Antibody variants against an SCP domain-containing protein

The starting design is an antibody Fv that uses loops from both chains to sit across helices and strands of its target, an SCP domain-containing protein from Eubacteriales.

Target: MAAGEKQMLDLVNQERIKAGLPAFKVDSRLVNLARQKSQDMYQNNYFSHTSPTYGSAYDMEKKAGISARVMGAENIAKSATVTRAHGLLMNSAGHRANILDSRHDTIGIGIVSTPGGVYVTQLFLGN

Starting design: VH: EVQLVQSGAEVKKPGSSVKVSCKASGGSFRNSEISWVRQAPGQGLEWMGGIAIIFDEINYAQKFQGRVTITADESTSTAYMELSSLRSEDTAVYYCARLSVDFDIPLWSWGQGTLVTVSS VL: NFMLTQPHSVSESPGKTVTISCTRSSGSIGSDYVYWYQQRPGSAPTTVIYRDNERSSGVPDRFSGSIDSSSNSASLTISGLKTEDEADYYCQSFDYSTLSDVFGGGTKLTVL

Predicted starting complex, target first:
Amino acid sequence: MAAGEKQMLDLVNQERIKAGLPAFKVDSRLVNLARQKSQDMYQNNYFSHTSPTYGSAYDMEKKAGISARVMGAENIAKSATVTRAHGLLMNSAGHRANILDSRHDTIGIGIVSTPGGVYVTQLFLGN
Amino acid sequence: EVQLVQSGAEVKKPGSSVKVSCKASGGSFRNSEISWVRQAPGQGLEWMGGIAIIFDEINYAQKFQGRVTITADESTSTAYMELSSLRSEDTAVYYCARLSVDFDIPLWSWGQGTLVTVSS
Amino acid sequence: NFMLTQPHSVSESPGKTVTISCTRSSGSIGSDYVYWYQQRPGSAPTTVIYRDNERSSGVPDRFSGSIDSSSNSASLTISGLKTEDEADYYCQSFDYSTLSDVFGGGTKLTVL
């Protein structure tokens, strides 16, 4: 796991513990998909839950053979730094809800660093 | 390159309000994070608040909560800061600073500053 | 919020080296990037160092930034001091818990 991804995982898990929730487990398949999504947004200059190449988070997860009780949830962020991105995600009701959802137990974080900042994708599962 | 042009100097009476504009050019305004920072005469830089435009997230320093309003208009690429209930100690140069995340330069670009003088 | 503490002033002779410190009061200095701004009298600040140690375009090699985890501080080092380096210098970092840009108190550099 890259240093920025580890940093964000620690921040996210601190928020979960603070809210009385278990820390997320990491799924390497979600990490790979999240990295793909972040790279896709950077390389193709878009910022949206729907990839023109890969479709939705759910589409990517299904194509990768992932099956879970809860799947398809995605957070994306674009900011100068990992910590700024985390702050923005926590201060957004929809993004915060994915992080603090008691049905989610598993995360994958993929971060692409650019000269202008970071592209972040978080993918969530509930098994 | 990235440029920020602020509205002109203002002289205000105590109890009134001031609204400073910050027009951005270069880079994507939507992908910008804009901070408002003031500097009283002979003093340091004091953060007032900021907006992350793509997230529509606005945050204020505790000291200014309730007196400051920060907005942005994407159609004109302009950010605004309004400070109400002005006092003499609000006399300062007010700066906007922009970080654009779309391009190669992750630098804070600073506006030229707007002097606001509050006097009776 | 955490605080960033800088010395109020530093002075040194032309050709010498000065280091301006920026100490974070709580949490790790490494939690986010540190930026350094130069402000000459009567002017808006300009960024000289971003992302801890990267120089802005046009900033001479004699300006450098560094992080020291053991003292929980950042440093701006200016070698080969010139009279045009005389300015106020501010460090800044980000507090993700409040979405706040935190500025140091500023350091007046005098070149004697």

Numbering runs sequentially along each chain, not by an antibody scheme. Heavy-chain CDR-H2 lies against target Phe47, Ala77 and Leu88, while CDR-H3 follows target Lys78 to Ala80 and reaches the loop at Pro115 and Gly116. The light chain covers target Thr81, Thr83 and the helix beyond. Between the chains, target Arg84 forms salt bridges with heavy-chain Glu33 and light-chain Asp101.

All structures and outcomes here are computed from models of the interface, not measured. Each step mutates the best design so far, called the template.

We begin with heavy-chain D104W, at a CDR-H3 aspartate that only grazes target Pro115 and Gly116. With this mutation, the predicted complex is weaker, so the start remains the template. The tryptophan cannot be placed reliably, and contacts do not explain the loss.

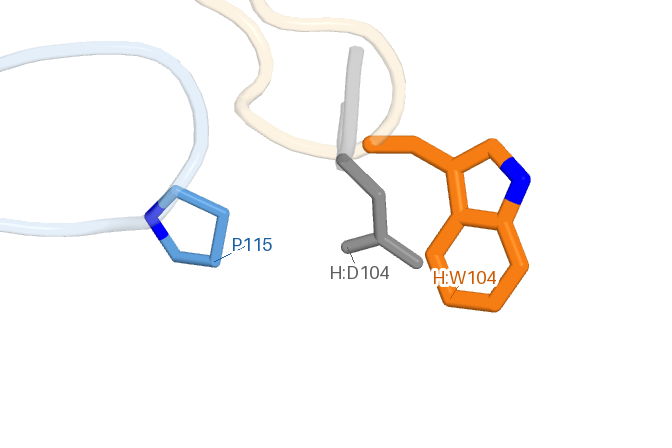
Heavy-chain D104W beside target Pro115, with the old side chain gray, the new one orange and the target blue. In every panel, a dashed line is a polar contact in that particular model; the text goes by what most predictions agree on, which may be fewer bonds.

Light-chain R51D reverses the charge of a CDR-L2 arginine that hydrogen-bonds to the backbone of target Thr114. The prediction flags a possible affinity loss, and Arg51 stays. The pose is uncertain, though aspartate is shorter and could not donate that bond.

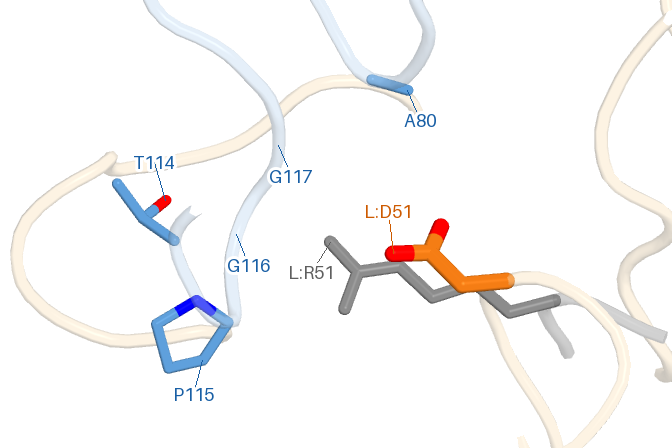
Light-chain R51D near target Ala80 and Thr114 to Gly117.

Light-chain D32R replaces a CDR-L1 aspartate that nestles against target Thr81 and Thr83, hydrogen-bonding to both. This binder is expected to stick less well than the template and is set aside. No dependable pose emerges; a long cation may simply fit poorly so close to the threonines.

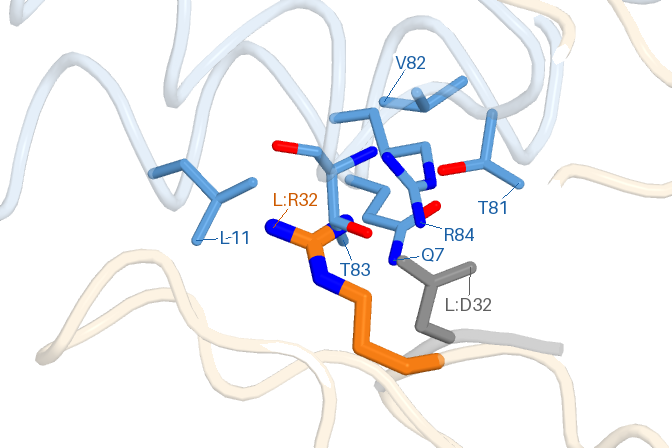
Light-chain D32R laid onto the earlier pose, with target Thr81, Thr83 and Arg84.

Heavy-chain F55Y adds a hydroxyl to the CDR-H2 ring resting on target Ala77, Leu88 and His95. The modelled interface is plausibly far more stable, and this becomes the template. Tyr55 lies against target Phe47, Ala77 and Leu88 and hydrogen-bonds to the Lys78 backbone. The likely advantage is a polar anchor added to a ring that still covers the hydrophobic patch. Among other adjustments, heavy-chain Val101 gains target Gly117 and Tyr119, while light-chain Asp32 loses its bond to target Thr83.

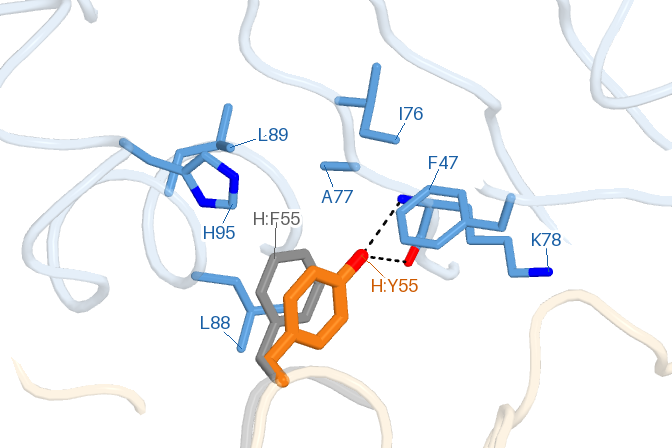
Heavy-chain F55Y among target Phe47, Ala77, Lys78, Leu88 and His95.

The next step, light-chain F94L, shrinks a CDR-L3 residue touching target Thr83 and Arg84. Once it is introduced, the computed complex is much weaker, and the template keeps Phe94. The leucine has no trustworthy placement, so I can only suggest that the ring's bulk matters among these particular neighbours.

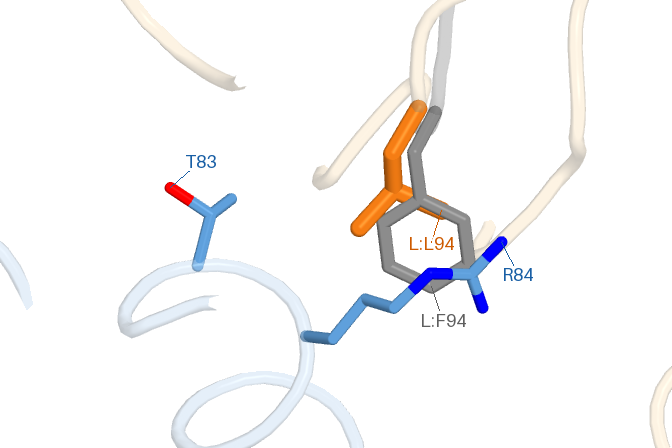
Light-chain F94L beside target Thr83 and Arg84.

Heavy-chain E57I changes a CDR-H2 glutamate that, in this template, leans on target Leu88 and Asn91. The calculation points to a possible affinity gain, and the mutation is carried forward with F55Y. Ile57 touches the same residues. A branched hydrocarbon probably suits the leucine surface better and avoids the cost of partly burying a charge.

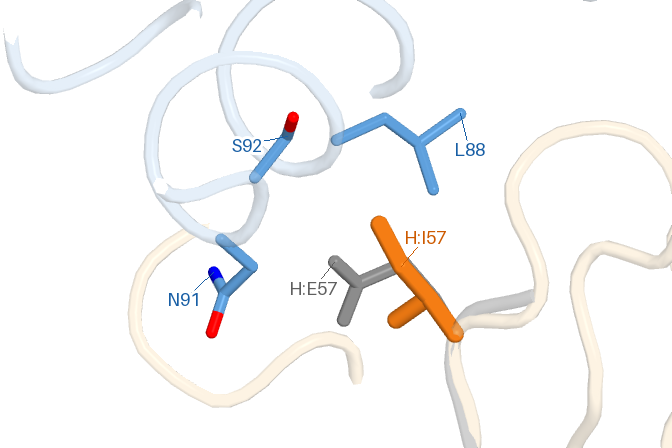
Heavy-chain E57I with target Leu88, Asn91 and Ser92.

Heavy-chain F103Y+D104N alters CDR-H3 where Phe103 shares a backbone hydrogen bond with target Gly116 and Asp104 brushes target Pro115. The variant is predicted to hold far less well than the template and is dropped. The pose shifts, neither new residue keeps a steady contact, and heavy-chain Val101 and Pro106 lose their packing around target Gly116 to Tyr119. The loop seems to be unseated, but neither mutation can be blamed alone.

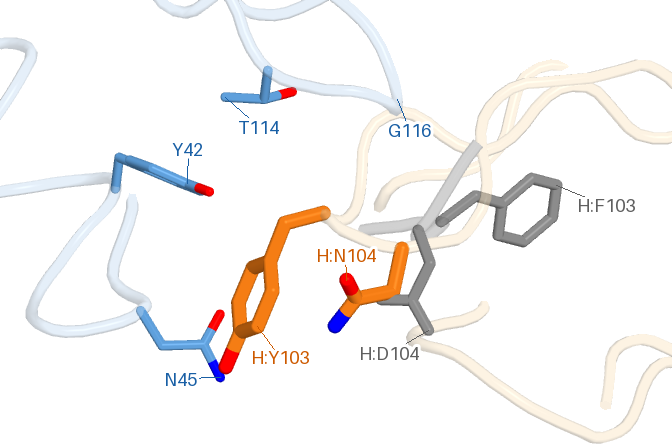
Heavy-chain F103Y+D104N, with the old binder laid onto the new pose, near target Tyr42, Asn45, Thr114 and Gly116.

Light-chain Y96T removes a CDR-L3 ring spanning target Leu11, Thr83 and His86. In the model, the interface is plausibly less stable, so Tyr96 remains. Threonine reaches only Thr83, apparently too short to bridge the two target helices.

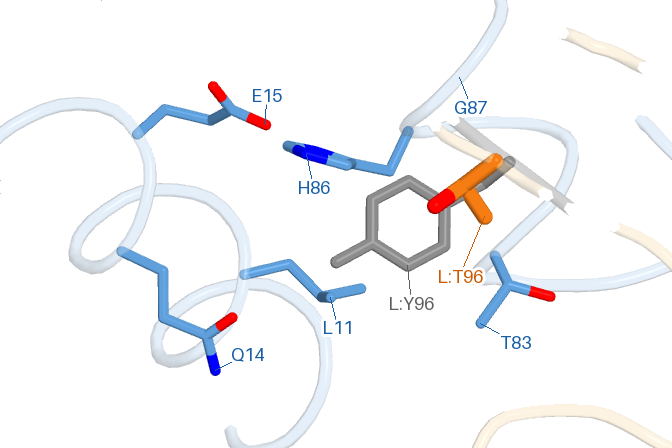
Light-chain Y96T facing target Leu11, Thr83 and His86.

Heavy-chain E33D shortens the CDR-H1 acid that pairs with target Arg84 and hydrogen-bonds to Ser79. With aspartate there, the predicted complex is much weaker, and Glu33 is retained. The salt bridge survives, but the Ser79 bond goes, as does heavy-chain Val101's contact with target Gly117 and Tyr119. Charge alone seems insufficient: glutamate's extra methylene probably lets it serve both partners.

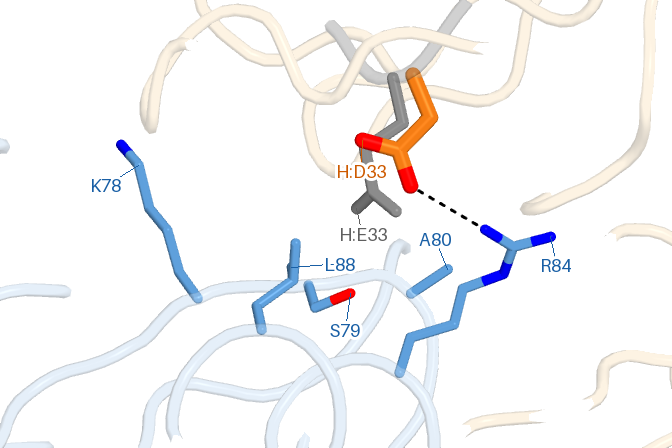
Heavy-chain E33D with target Ser79, Arg84 and their neighbours.

Light-chain Y33N puts a small amide in place of the CDR-L1 ring against target Thr81. The model flags a possible loss of affinity, and the template is unchanged. Asn33 still touches Thr81, but heavy-chain contacts rearrange, with some gained while Leu99 leaves target Ala80 and Val101 leaves target Gly117 and Tyr119. A polar amide may be a poor packing partner for the threonine methyl.

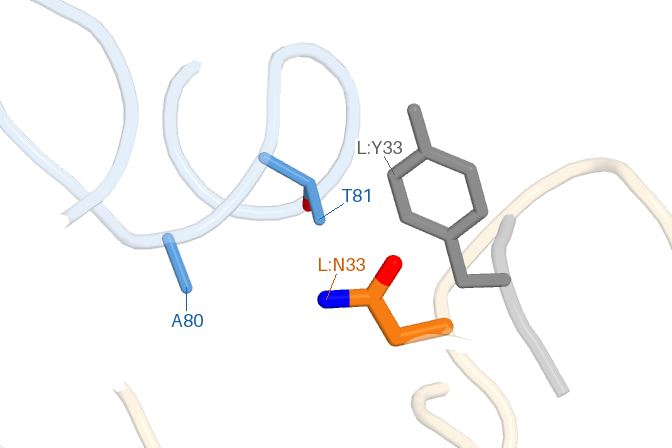
Light-chain Y33N beside target Ala80 and Thr81.

Light-chain D32Q returns to the neighbouring aspartate, which now rests against target Thr83. This binder is expected to stick far worse than the template, so Asp32 stays. Gln32 keeps the packing and even hydrogen-bonds to Thr83, so the contacts do not account for the result. Taken with D32R, it suggests a preference for a short or acidic side chain.

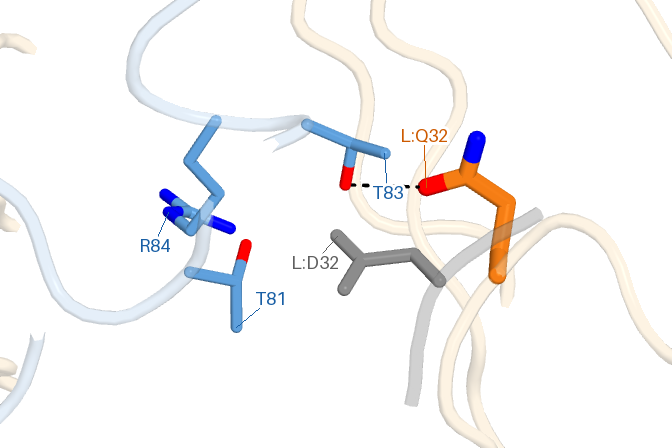
Light-chain D32Q with target Thr81, Thr83 and Arg84.

Heavy-chain P106F + light-chain R51I changes a CDR-H3 proline lying on target Gly116 and an arginine now just skimming target Pro115. The computed interface is plausibly much less stable, and neither mutation is kept. Neither new side chain can be located with confidence, leaving the cause and each one's share unresolved.

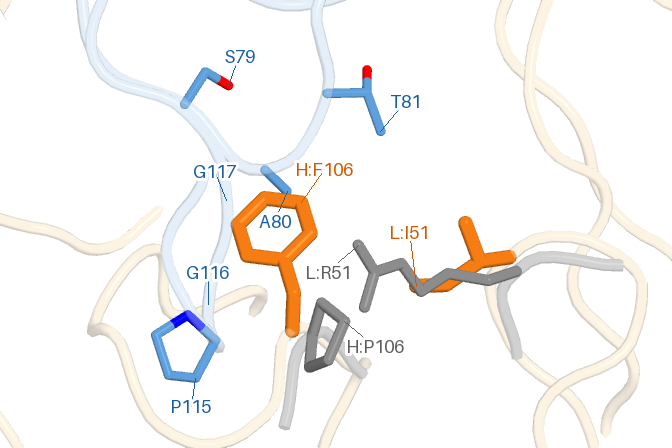
Heavy-chain P106F + light-chain R51I laid onto the earlier pose, near target Ala80, Pro115 and Gly116.

Heavy-chain P106H changes only the proline against target Gly116. When histidine goes in, the modelled complex is far weaker, and the template stands. His106 finds no lasting partner, and heavy-chain Trp108 comes off target Arg84, although CDR-H1 and CDR-H2 gain contacts. Proline restricts its own backbone and may hold CDR-H3 in shape, which would also fit the preceding step.

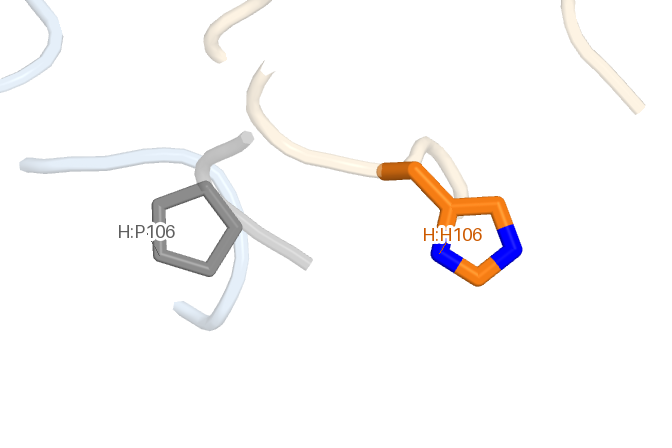
Heavy-chain P106H, with the old binder laid onto the new pose.

Heavy-chain V101Q replaces the CDR-H3 valine tucked against target Lys78, Gly117 and Tyr119. The prediction signals a possible large affinity loss, so Val101 is kept. Glutamine contacts target Lys78 and Ser79 and bonds to the Lys78 backbone, but leaves Gly117 and Tyr119; light-chain Phe94 also loses target Thr83. The new bond probably cannot repay the loss of compact, nonpolar packing on these strands.

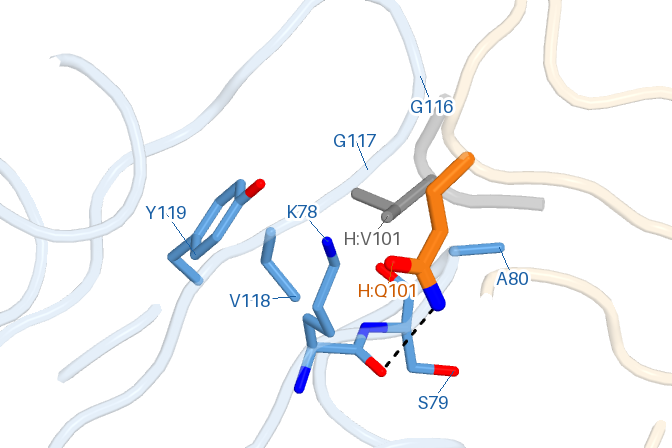
Heavy-chain V101Q among target Lys78, Ser79, Gly117 and Tyr119.

Heavy-chain W108S takes away the CDR-H3 indole that lies against target Arg84. The serine variant is predicted to bind much worse than the template and goes no further. Ser108 makes no stable contact and the pose moves, costing heavy-chain Leu99 its packing on target Ala80 and Arg84, and heavy-chain Phe103 its bond to target Gly116. The broad ring likely both shelters the arginine and braces the loop.

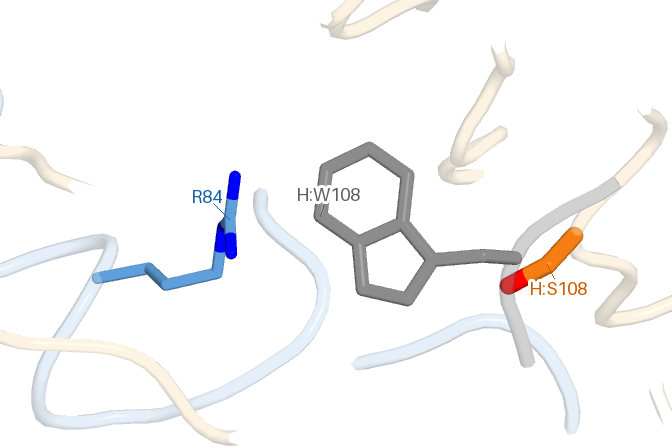
Heavy-chain W108S beside target Arg84.

Light-chain Y33V+F94L exchanges two rings for aliphatic side chains, with Tyr33 touching target Thr81 and Phe94 touching target Thr83 and Arg84. The predicted interface is plausibly more stable, and the pair joins the template. Val33 retains Thr81, and Leu94 retains Arg84. Along the target, Ser92 gains heavy-chain Ile57, Asn91 bonds to heavy-chain Asn59, and Leu88 gains light-chain Leu99, while CDR-H3 releases target Gly116, Gly117 and Tyr119. Smaller side chains may let the Fv settle toward the helix. F94L alone fared badly on an earlier template, so its effect appears to depend on context, and no variant isolates Y33V.

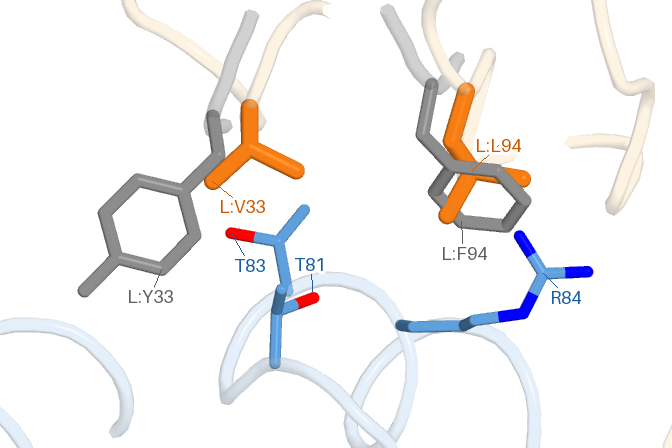
Light-chain Y33V+F94L with target Thr81, Thr83 and Arg84.

Heavy-chain A52V+I54L reshapes CDR-H2, where Ala52 scarcely reaches target Leu88 and Ile54 sits on target Phe47. With both introduced, the computed complex is weaker, and the template is retained. Val52 now presses on Leu88, and Leu54 reaches target Lys78 as well as Phe47. Despite further gains nearby, heavy-chain Asn59 loses target Asn91 and heavy-chain Trp108 loses target Arg84. Extra packing here may tilt the binder away from those partners, though the two mutations cannot be separated.

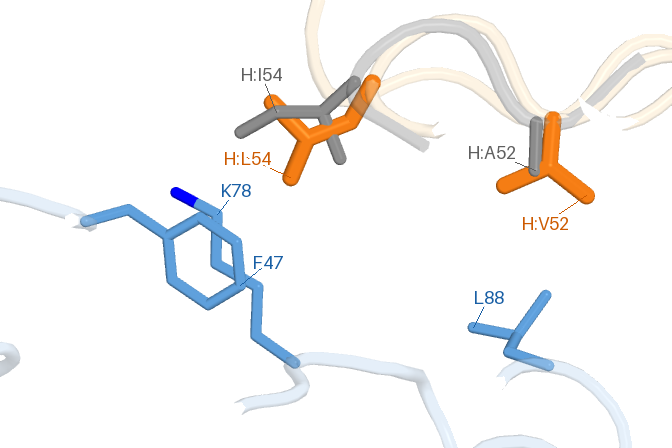
Heavy-chain A52V+I54L with target Phe47, Lys78 and Leu88.

The best design overall carries heavy-chain F55Y+E57I and light-chain Y33V+F94L. Its interface is confidently modelled, and it is predicted to bind far better than the start.

Final design: VH: EVQLVQSGAEVKKPGSSVKVSCKASGGSFRNSEISWVRQAPGQGLEWMGGIAIIYDIINYAQKFQGRVTITADESTSTAYMELSSLRSEDTAVYYCARLSVDFDIPLWSWGQGTLVTVSS VL: NFMLTQPHSVSESPGKTVTISCTRSSGSIGSDVVYWYQQRPGSAPTTVIYRDNERSSGVPDRFSGSIDSSSNSASLTISGLKTEDEADYYCQSLDYSTLSDVFGGGTKLTVL

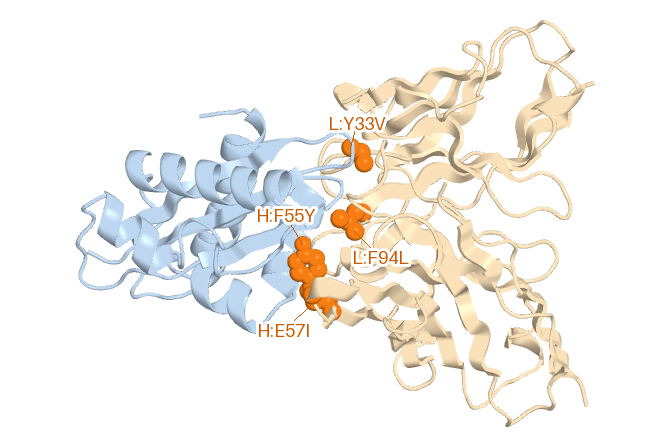
The whole final complex, target pale blue and binder pale orange, with side chains that differ from the start as orange spheres.

The predictions favor a binder that surrounds target Arg84 with both charge and nonpolar surface: a full-length glutamate at heavy-chain 33, an acid at light-chain 101, and packing from heavy-chain Leu99 and Trp108. Around target Phe47 and Leu88, they favor heavy-chain Tyr55, whose ring packs while it bonds to the target backbone, and a hydrophobic heavy-chain Ile57. CDR-H3 does best with compact Val101 and rigid Pro106. On the light chain, the preferences are short, acidic Asp32 by the target threonines, Tyr96 across the helices, and Val33 with Leu94 as a pair.

They argue against shortening heavy-chain Glu33, stripping the rings from heavy-chain 108 or light-chain 96, lengthening light-chain 32, or putting amides at heavy-chain 101 or light-chain 33. The replacements tried at heavy-chain 52, 54, 103 and 104 and light-chain 51, singly or in pairs, are also disfavored. An added contact is no guarantee of better predicted binding, particularly when the packing around target Arg84 is disturbed.